# Loop Swaps in an Antibody Against a BolA Family Transcriptional Regulator

The target is a BolA family transcriptional regulator from Alphaproteobacteria: MCDGADIMVSIIKIDNKLRSAFHPDYLEVSDDSLAHKGHLNYKQGTVTHIKIKIKSSSFKDKTKISMHQLIYKTLAEEIKMGLHAISIEADE

The starting antibody Fv, VH then VL, each numbered sequentially from its first residue: VH: QVQLRESGPGLVKPSQTLSLTCTVSGDSITRGVHDWNWIRQRPGRGLEWIGYINHNGKTYYNPSLRSRIAISLETAKNQLSLRLSSVSAADTAIYYCARDHLVYYDGGDYIYFDFWGQGTLVTVSS VL: DIQMTQSPSSLSASVGDRVTITCRASHNINKDLNWYQQKPGKAPKLLIYAASVLESGVPSRFSGSGSRTDFTLTISSLQPEDFAAYYCQQYINDLATFGQGTRLEIK

A model of the two together, with the target as the first chain:
């Protein structure tokens, strides 16, 4: 790698991963890290906290915990890279 | 934005059934990522959780009130309802509906109430 | 089932003071404890989840600590907008329980 930028958590990469995994009817991924500035586990210059708004038939008949675990599994790489918090919201 | 709004009669007579509706906008009550709760606050008292309903219509109730509670979904209107039977003056309270929210944090799953309605006062009086 | 006991029931303090509110659970709840703020005539607002994790946008003067049965909410330098009621709340086995609340008043 030429530098460390490609190993940082990326909103665009997360968005692409979620679209590939769940084929959502709606998806919005937001970097919420700045709202946690000064909080534990905030790191300036990288994505540590995200919000996900997602609508997908892939989640039909799933429990809330099971649905969240599918998303965490999809983002396992990003979690290892420093993504600490994931908040999932359902919007139309 | 997600908004919740309680509605129903402000006055109910003793021994009758209290019926409330919560209208949800900016979110769908049939998605499985949130459960929908009723919480009340009696005068001079703290918050008391009543129960919740999930997207499949399954309910979970506070054991102290369970025999008198029915929570249901009206999916066509994006609403949930609360019925509390055989009311007395002790049921006078502000009634809130609230969405719960599940978050991941550093290996754990945590649940809290992220959106609340404004609350509606129900008085039980003869 | 699980009882949540807050102390004190009420507290008078001045702007700039350090304030500590405690919450005790009757059973081990690990770190599954939330703190809410409620201003008069308003619905509660989440401050802290997982005993110590501040919600998005909450000022860093708020902090939470504790695990198992004993928990503390601290406001390091009280501001005028912090005068409110505060509630701890647990959520285990699909049952939610609130503490009885602590009313923080201006002196």
């Amino acid at each position: 790698m030429c530098d460390g930028a490609d190993i940082m958590v990326s909103i665009i990469k997360i968005d692409n991963k979620l679209r590939s995994a769940f084929h959502p009817d709606y998806l919005e991924v937001s970097d919420d890290s700045l709202a946690h500035k000064g909080h534990l586990n905030y790191k300036q210059g990288t994505v540590t906290h995200i919000k996900i708004k997602i609508k997908s038939s892939s989640f039909k008949d799933k429990t809330k915990i099971s649905m969240h675990q599918l998303i965490y599994k999809t983002l396992a790489e990003e979690i290892k890279m420093g993504l600490h918090a994931i908040s999932i919201e359902a919007d139309e | 934005q997600v908004q919740l709004r309680e509605s129903g009669p402000g006055l109910v007579k003793p021994s009758q059934t209290l019926s409330l509706t919560c209208t949800v906008s900016g979110d769908s009550i049939t998605r499985g990522v949130h459960d929908w709760n009723w919480i009340r606050q009696r005068p001079g008292r703290g918050l008391e959780w009543i129960g919740y309903i999930n997207h499949n219509g399954k309910t979970y109730y506070n054991p102290s009130l369970r025999s008198r509670i029915a929570i249901s979904l009206e999916t066509a209107k994006n609403q949930l309802s609360l019925r509390l039977s055989s009311v007395s003056a002790a049921d006078t309270a502000i009634y809130y509906c609230a969405r719960d929210h599940l978050v991941y944090y550093d290996g754990g799953d945590y649940i809290y109430f992220d959106f609340w309605g404004q609350g509606t006062l129900v008085t039980v009086s003869s | 089932d699980i009882q949540m006991t807050q102390s004190p029931s009420s507290l008078s303090a001045s702007v700039g003071d350090r304030v500590t509110i405690t919450c005790r659970a009757s059973h081990n709840i690990n770190k599954d404890l939330n703190w809410y703020q409620q201003k008069p005539g308003k619905a509660p607002k989440l401050l802290i989840y997982a005993a110590s994790v501040l919600e998005s946008g909450v000022p860093s003067r708020f902090s939470g600590s504790g695990s198992r049965t004993d928990f503390t909410l601290t406001i390091s330098s009280l501001q005028p907008e912090d005068f409110a009621a505060y509630y701890c709340q647990q959520y285990i086995n699909d049952l939610a329980t609130f503490g009885q609340g602590t009313r923080l008043e201006i002196k």

Every structure and every binding outcome below is a computational estimate drawn from predicted interfaces; none has been measured in the laboratory.

## Step 1: VH S28→F/Y104→N/D106→L

Problem: Starting from the original design, three VH swaps are made together. S28→F puts an aromatic ring in CDR-H1, while Y104→N and D106→L replace an aromatic and an acid in CDR-H3. What does the trio do to predicted binding?

Solution: The predicted effect is negative, and the parent stays as it was. The model does not settle on a reliable placement for either the parent or the variant, so there are no contacts to compare. Losing the Y104 ring may matter, but with three swaps at once none can be singled out.

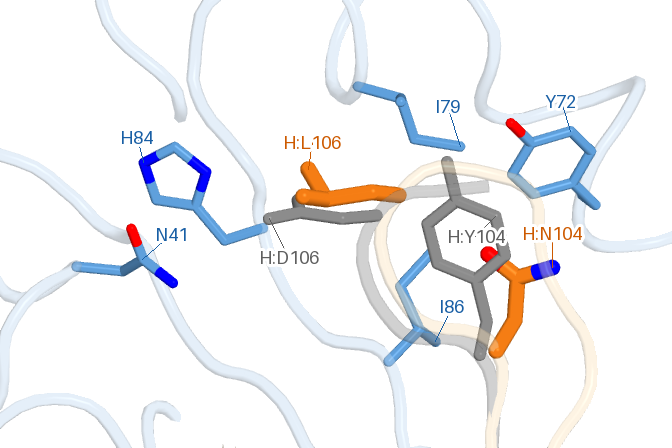
Close-up of VH Y104→N and D106→L with target residues N41, Y72, I79, H84 and I86; the old side chains are gray, the new ones orange and the target blue. The close-ups each come from a single predicted structure, whose polar contacts are dashed; only those that persist from model to model count as bonds in the text.

## Step 2: VH Y105→W/D109→I

Problem: On the same parent, two CDR-H3 positions change. Y105→W trades one aromatic for a larger one, and D109→I trades an acid for a greasy side chain. How does the predicted binding respond?

Solution: The predicted effect is close to neutral, so the parent is kept. In the variant's model, W105 rests against target H84, and I109 sits against H68, Q69 and Y72. The parent has no trustworthy placement to set beside this. Both new side chains find neighbours, as large nonpolar groups often do, but that brings no predicted gain.

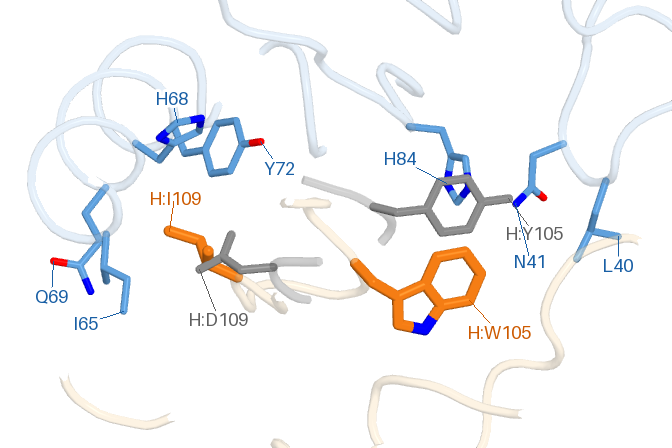
Close-up of VH Y105→W and D109→I with target residues L40, N41, I65, H68, Q69, Y72 and H84.

## Step 3: VH G26→R/Y104→I

Problem: Still on the original design, G26→R adds a long positive side chain at the start of CDR-H1, and Y104→I swaps an aromatic in CDR-H3 for an aliphatic. Does the pair help, hurt or do nothing?

Solution: It hurts: the predicted effect is negative, and the parent does not change. Neither design is placed reliably against the target, so the contacts offer no explanation. Isoleucine is nonpolar but has neither the ring nor the hydroxyl of tyrosine, which may count against it. G26→R could equally be responsible.

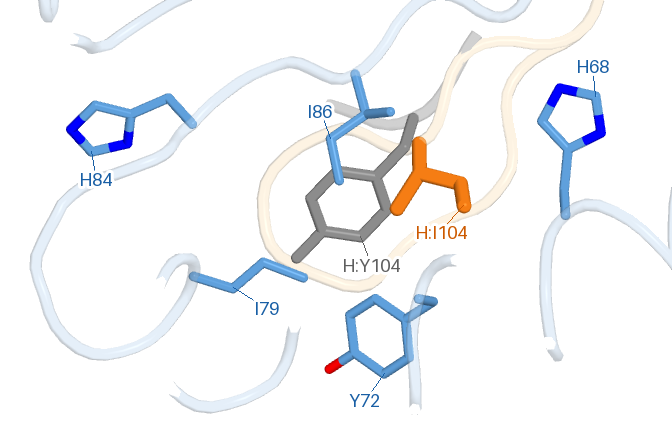
Close-up of VH Y104→I with target residues H68, Y72, I79, H84 and I86.

## Step 4: VH L102→Y

Problem: Here a single swap is made in CDR-H3 of the unchanged parent. L102→Y replaces a compact aliphatic side chain with a bulkier aromatic one that carries a hydroxyl. What follows?

Solution: The predicted effect is negative, and the parent carries on without the swap. Because this change is made alone, the result belongs to position 102. Its cause is less clear, since no dependable placement exists before or after. Tyrosine's extra size may be awkward here, though that is only an inference.

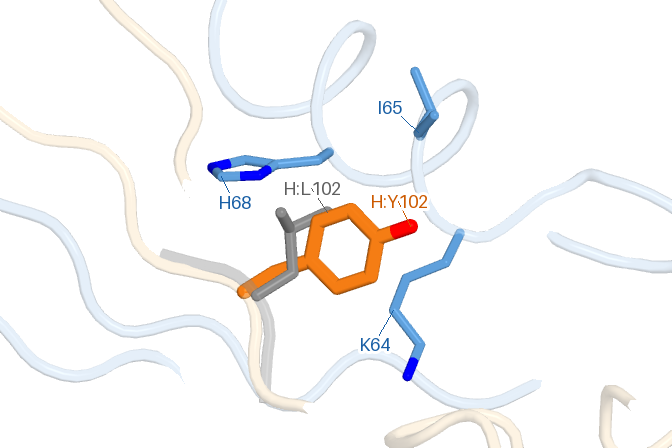
Close-up of VH L102→Y with target residues K64, I65 and H68.

## Step 5: VH G26→R/Y104→R

Problem: G26→R returns on the same parent, now beside Y104→R, which puts a positive charge in CDR-H3 where an aromatic stood. How does this pair fare?

Solution: Predicted binding gets worse, so the effect is negative and the parent remains. Once more the model gives no firm placement to examine. Asparagine, isoleucine and arginine have now all replaced Y104 in losing combinations. All three lack an aromatic ring, which hints that the ring is useful, but each came with at least one other swap.

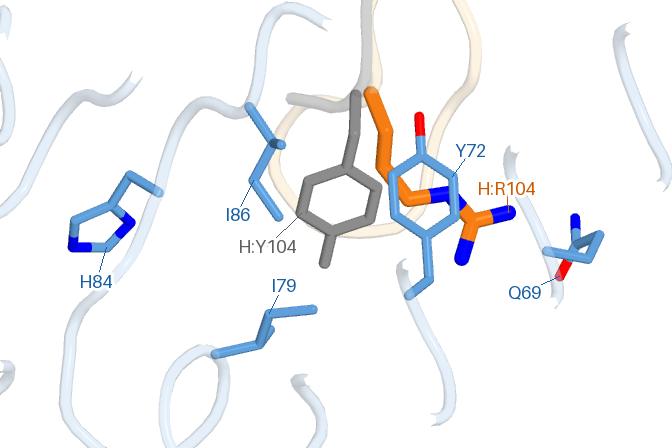
Close-up of VH Y104→R with target residues Q69, Y72, I79, H84 and I86.

## Step 6: VH N56→R/VL D94→N

Problem: One swap is made in each chain of the original design. N56→R adds a positive charge to CDR-H2 of VH, and D94→N removes a negative charge from CDR-L3 of VL. What is the result of shifting the antibody's charge this way?

Solution: The predicted effect is positive, and the double variant becomes the new parent. Its model now has a usable placement on the target, yet neither R56 nor N94 keeps a lasting contact there. The contacts therefore do not explain the gain, and nothing shows which swap earns it.

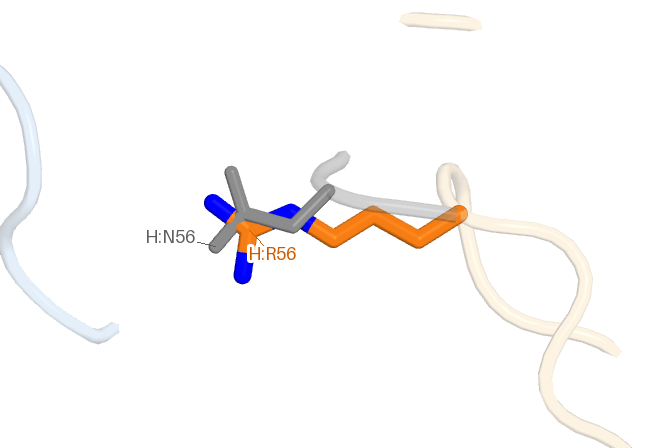
Close-up of VH N56→R, with no target residue close enough to be drawn.

## Step 7: VH V33→S

Problem: On the new parent, V33→S exchanges a nonpolar side chain in CDR-H1 for a small polar one. Is that a good trade?

Solution: Yes, by prediction: the effect is positive, and S33 is carried forward. V33 leans against target E89 and D91, whereas the side chain of S33 hydrogen-bonds to the backbone of A90. Nearby, VH H34 exchanges its packing against E89 for a hydrogen bond to it. A likely reason is polarity, as serine can make a hydrogen bond that valine's side chain cannot.

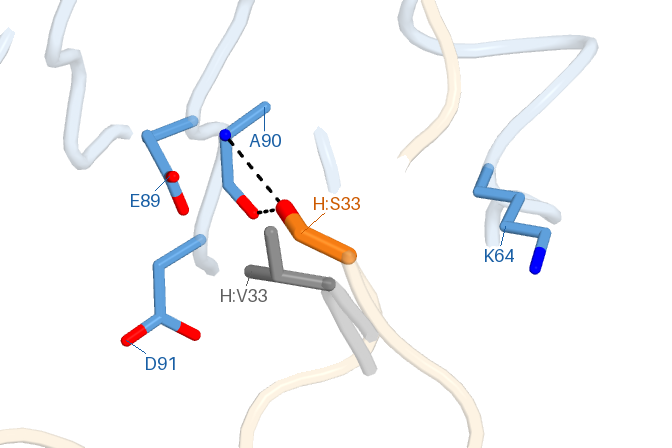
Close-up of VH V33→S with target residues K64, E89, A90 and D91.

## Step 8: VH G32→A/K58→R/V103→F

Problem: Three VH swaps are added to the S33 parent. G32→A adds a methyl group in CDR-H1, K58→R keeps a positive charge in CDR-H2, and V103→F brings a large aromatic into CDR-H3. What do they do together?

Solution: The predicted effect is negative, so all three are dropped. Locally, the contacts seem to grow: A32 settles on target M67, which G32 only grazes, and F103 covers A85, I86 and S87 where V103 meets S87 alone. Position 58 has no steady contact either way. Elsewhere, VL S56 loses its packing on H36, and VL G57 loses a backbone-to-backbone hydrogen bond with A35. Those losses may outweigh the gains, but the swap at fault is not identified.

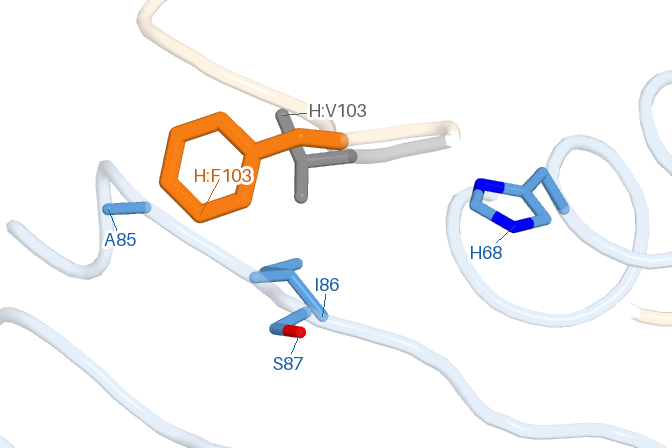
Close-up of VH V103→F with target residues H68, A85, I86 and S87.

## Step 9: VH T30→S/N54→D/V103→F

Problem: V103→F is tried again on the S33 parent, this time with T30→S in CDR-H1 and N54→D in CDR-H2. Does the new company change the outcome?

Solution: It does. The predicted effect is positive, and all three swaps join the parent. F103 again spreads over A85, I86 and S87, as a large ring can, while positions 30 and 54 hold no steady contact. G32 gains a backbone-to-backbone hydrogen bond with target K64, and H34 regains packing on E89. There are costs too: R31 loses its salt bridge with E89, D106 its hydrogen bond to H84, and VL L54 its packing on H39, while D27 now lies near the like-charged E89. Since F103 makes the same contacts in the losing trio of step 8, it cannot take sole credit.

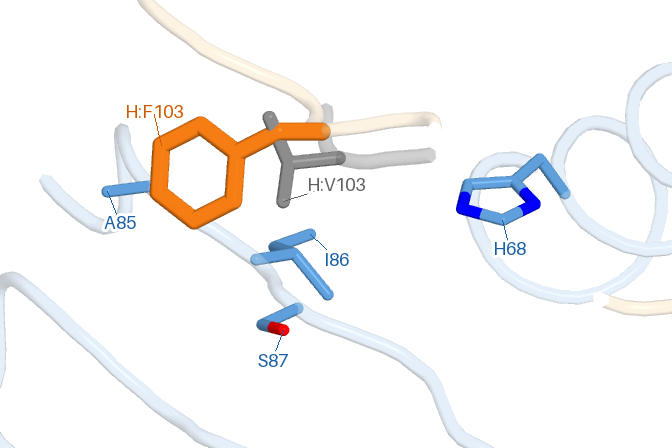
Close-up of VH V103→F, in the design with T30→S and N54→D, with target residues H68, A85, I86 and S87.

## Step 10: VH G32→A/H34→R

Problem: Two CDR-H1 positions change on the F103 parent. G32→A adds a methyl group, and H34→R installs a longer, positively charged side chain. How does predicted binding move?

Solution: The predicted effect is strongly negative, and the parent is kept. A32 loses the backbone hydrogen bond with target K64 and only brushes its neighbours. H34 both packs on and hydrogen-bonds to E89, but R34 merely skims I88. Arginine's charge could suit an acid, yet in this model it does not reach E89. R31 recovers a salt bridge with E89 and S33 gains a backbone bond with A90, evidently not enough to compensate.

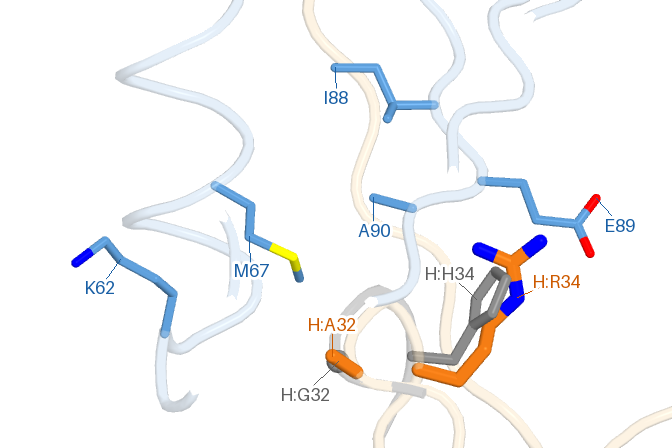
Close-up of VH G32→A and H34→R with target residues K62, M67, I88, E89 and A90.

## Step 11: VH S33→R/H34→N/Y105→L

Problem: On the same parent, S33→R replaces a small polar residue with a large charged one, H34→N shortens a polar side chain, and Y105→L removes an aromatic from CDR-H3. What becomes of the interface?

Solution: It no longer has a reliable modelled placement, and the predicted effect is strongly negative. The parent stands. In it, S33 packs on E89 and hydrogen-bonds to the backbone of A90, H34 packs on and hydrogen-bonds to E89, and Y105 hydrogen-bonds to N41 and the backbone of L40 while packing on A85. Leucine cannot replace tyrosine's hydrogen bonds, which may be part of the loss, but the three swaps cannot be separated.

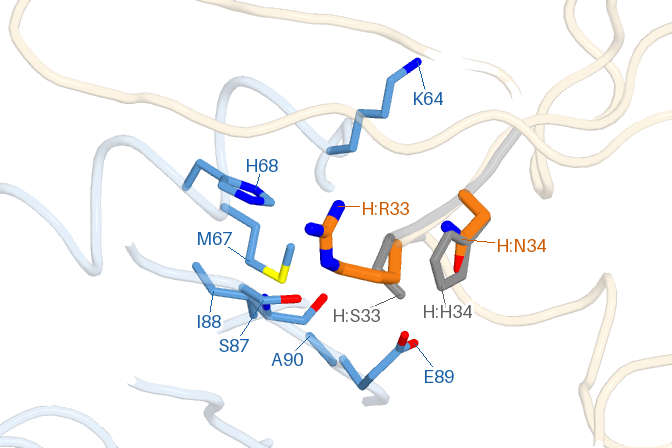
Close-up of VH S33→R and H34→N, laid onto the earlier design's pose, with target residues K64, M67, H68, S87, I88, E89 and A90.

## Step 12: VH D100→G/Y105→V

Problem: Two CDR-H3 side chains are cut back on the unchanged parent: D100→G removes an acid entirely, and Y105→V leaves a small aliphatic in place of an aromatic. Can the loop tolerate this?

Solution: Apparently not; the predicted effect is strongly negative, and the parent remains. D100 forms a salt bridge with target K64, which glycine cannot do. Valine likewise cannot make the hydrogen bonds of Y105 to N41 and the backbone of L40. The variant has no dependable placement, and the share owed to each swap is unknown.

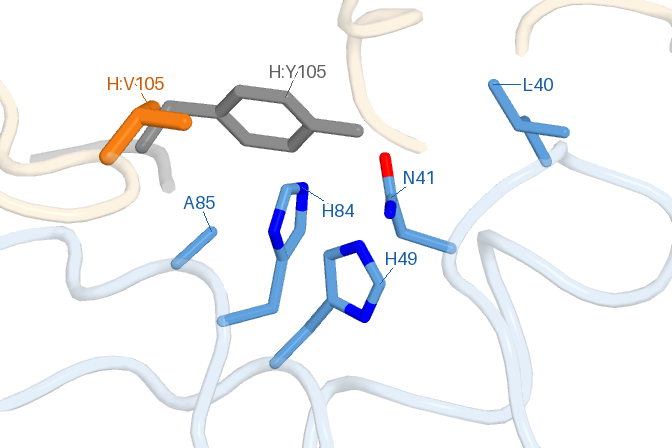
Close-up of VH Y105→V with target residues L40, N41, H49, H84 and A85.

## Step 13: VH G32→A/F103→Y/D109→P

Problem: The same parent receives G32→A in CDR-H1 and two CDR-H3 swaps: F103→Y, which adds a hydroxyl to the ring, and D109→P, which replaces an acid with a rigid nonpolar residue. What is the combined effect?

Solution: The predicted effect is negative, and the parent is retained. Y103 keeps the packing of F103 on A85, I86 and S87. P109 still touches Y72 but loses the hydrogen bond D109 makes to it, as expected of a nonpolar side chain. A32 makes its backbone bond with A90 instead of K64, and H55 turns from the backbone of K62 to E92. The lost bond at 109 is a plausible factor, not a proven one.

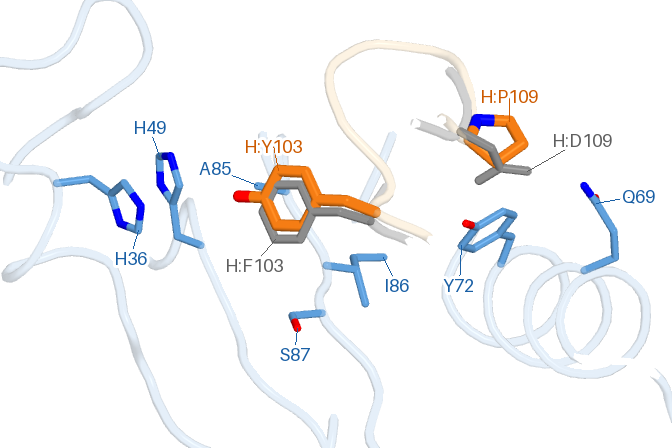
Close-up of VH F103→Y and D109→P with target residues H36, H49, Q69, Y72, A85, I86 and S87.

## Step 14: VH Y105→D

Problem: Position 105 in CDR-H3 changes alone on the same parent. Y105→D swaps a large aromatic for a short, negatively charged side chain. What does this isolated test show?

Solution: The predicted effect is strongly negative, so Y105 stays. Tyrosine's hydrogen bonds to N41 and the backbone of L40 disappear with its packing on A85, and D105 only skirts N41, H84 and A85. The short acid probably lacks the size and ring to fill the place. D27 also moves out of its unfavourable closeness to E89, but that relief does not rescue the design.

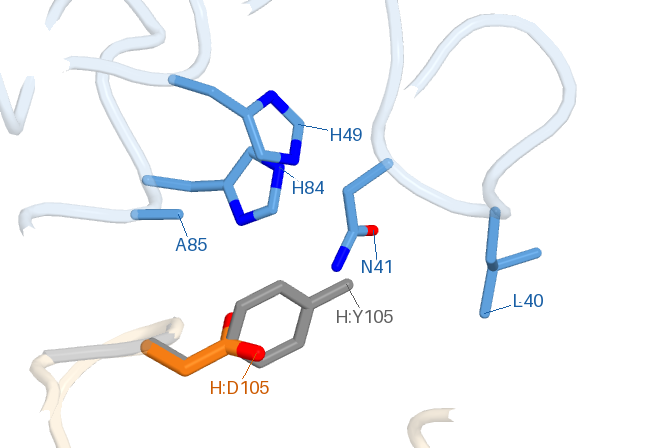
Close-up of VH Y105→D with target residues L40, N41, H49, H84 and A85.

## Step 15: VH R99→S/D106→S/D109→V

Problem: Three charged CDR-H3 residues of the parent are neutralised together: R99→S, D106→S and D109→V. How much does the loop depend on them?

Solution: A great deal as a group, since the predicted effect is strongly negative and the model loses its reliable placement. The parent is unchanged. In it, R99 forms a salt bridge with target E89, and D109 packs on and hydrogen-bonds to Y72. D106 bonds to H84 through its backbone, so that contact does not directly depend on its side chain. Loss of the charge pairing at R99 is a reasonable suspect, though the swaps are not separated.

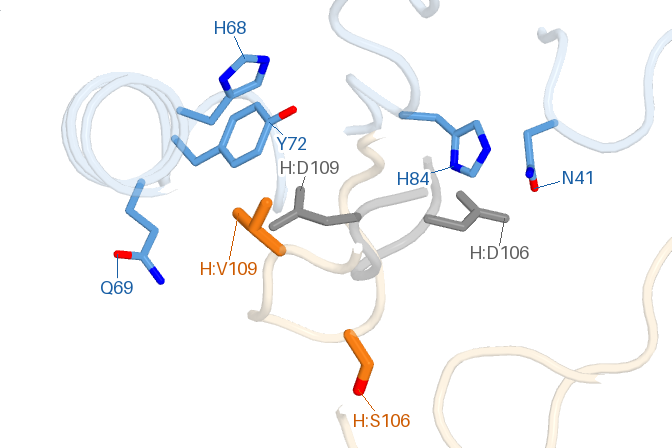
Close-up of VH D106→S and D109→V with target residues N41, H68, Q69, Y72 and H84.

## The resulting design

The best design overall is the parent from step 9, predicted to bind far better than the start, with moderate confidence in its modelled interface. It carries VH T30→S, V33→S, N54→D, N56→R and V103→F, plus VL D94→N: VH: QVQLRESGPGLVKPSQTLSLTCTVSGDSISRGSHDWNWIRQRPGRGLEWIGYIDHRGKTYYNPSLRSRIAISLETAKNQLSLRLSSVSAADTAIYYCARDHLFYYDGGDYIYFDFWGQGTLVTVSS VL: DIQMTQSPSSLSASVGDRVTITCRASHNINKDLNWYQQKPGKAPKLLIYAASVLESGVPSRFSGSGSRTDFTLTISSLQPEDFAAYYCQQYINNLATFGQGTRLEIK

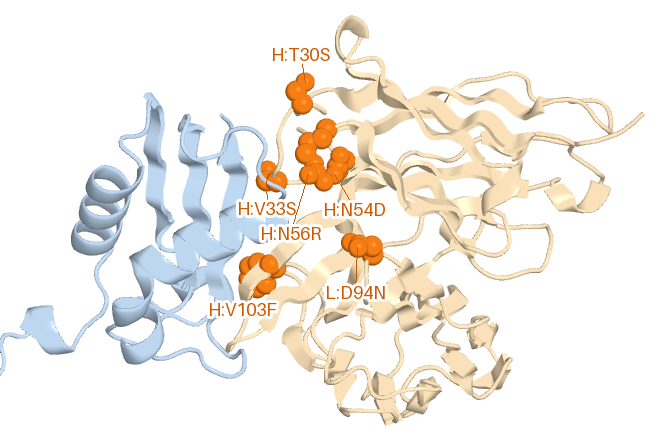
The whole final complex, with the target pale blue, the binder pale orange and the side chains that differ from the start shown as orange spheres.

## What this target wants from a binder

The predictions favor a VH-led interface built from CDR-H1 and CDR-H3. The clearest position is 105, where tyrosine meets L40, N41 and A85. Aspartate alone is strongly unfavorable there, and leucine and valine fail in combinations. Tryptophan looks neutral, but only alongside another swap in the unplaced starting design.

At 33, a small polar serine is favored over valine beside E89 and A90. Histidine at 34 also serves E89, and its replacements by arginine and asparagine both fail in company. Glycine at 32 is the safer choice, since alanine appears only in losing sets. Opposite charges suit R99 with E89 and D100 with K64, though neither is tested alone.

An aromatic at 103 covers A85, I86 and S87, but its benefit depends on the accompanying swaps. Y104 packs on Y72, I79, H84 and I86 in the final model, and no non-aromatic replacement does well. Leucine at 102, against K64, I65 and H68, is preferred to tyrosine. Aspartate at 109 suits Y72; proline and valine accompany losses, while isoleucine is part of a neutral pair.

What to avoid, then, is trimming the CDR-H3 aromatics, stripping its charged residues together, or placing bulky charge at 33 or 34. The gain that came with R56 and VL N94 is worth keeping, but its cause remains open.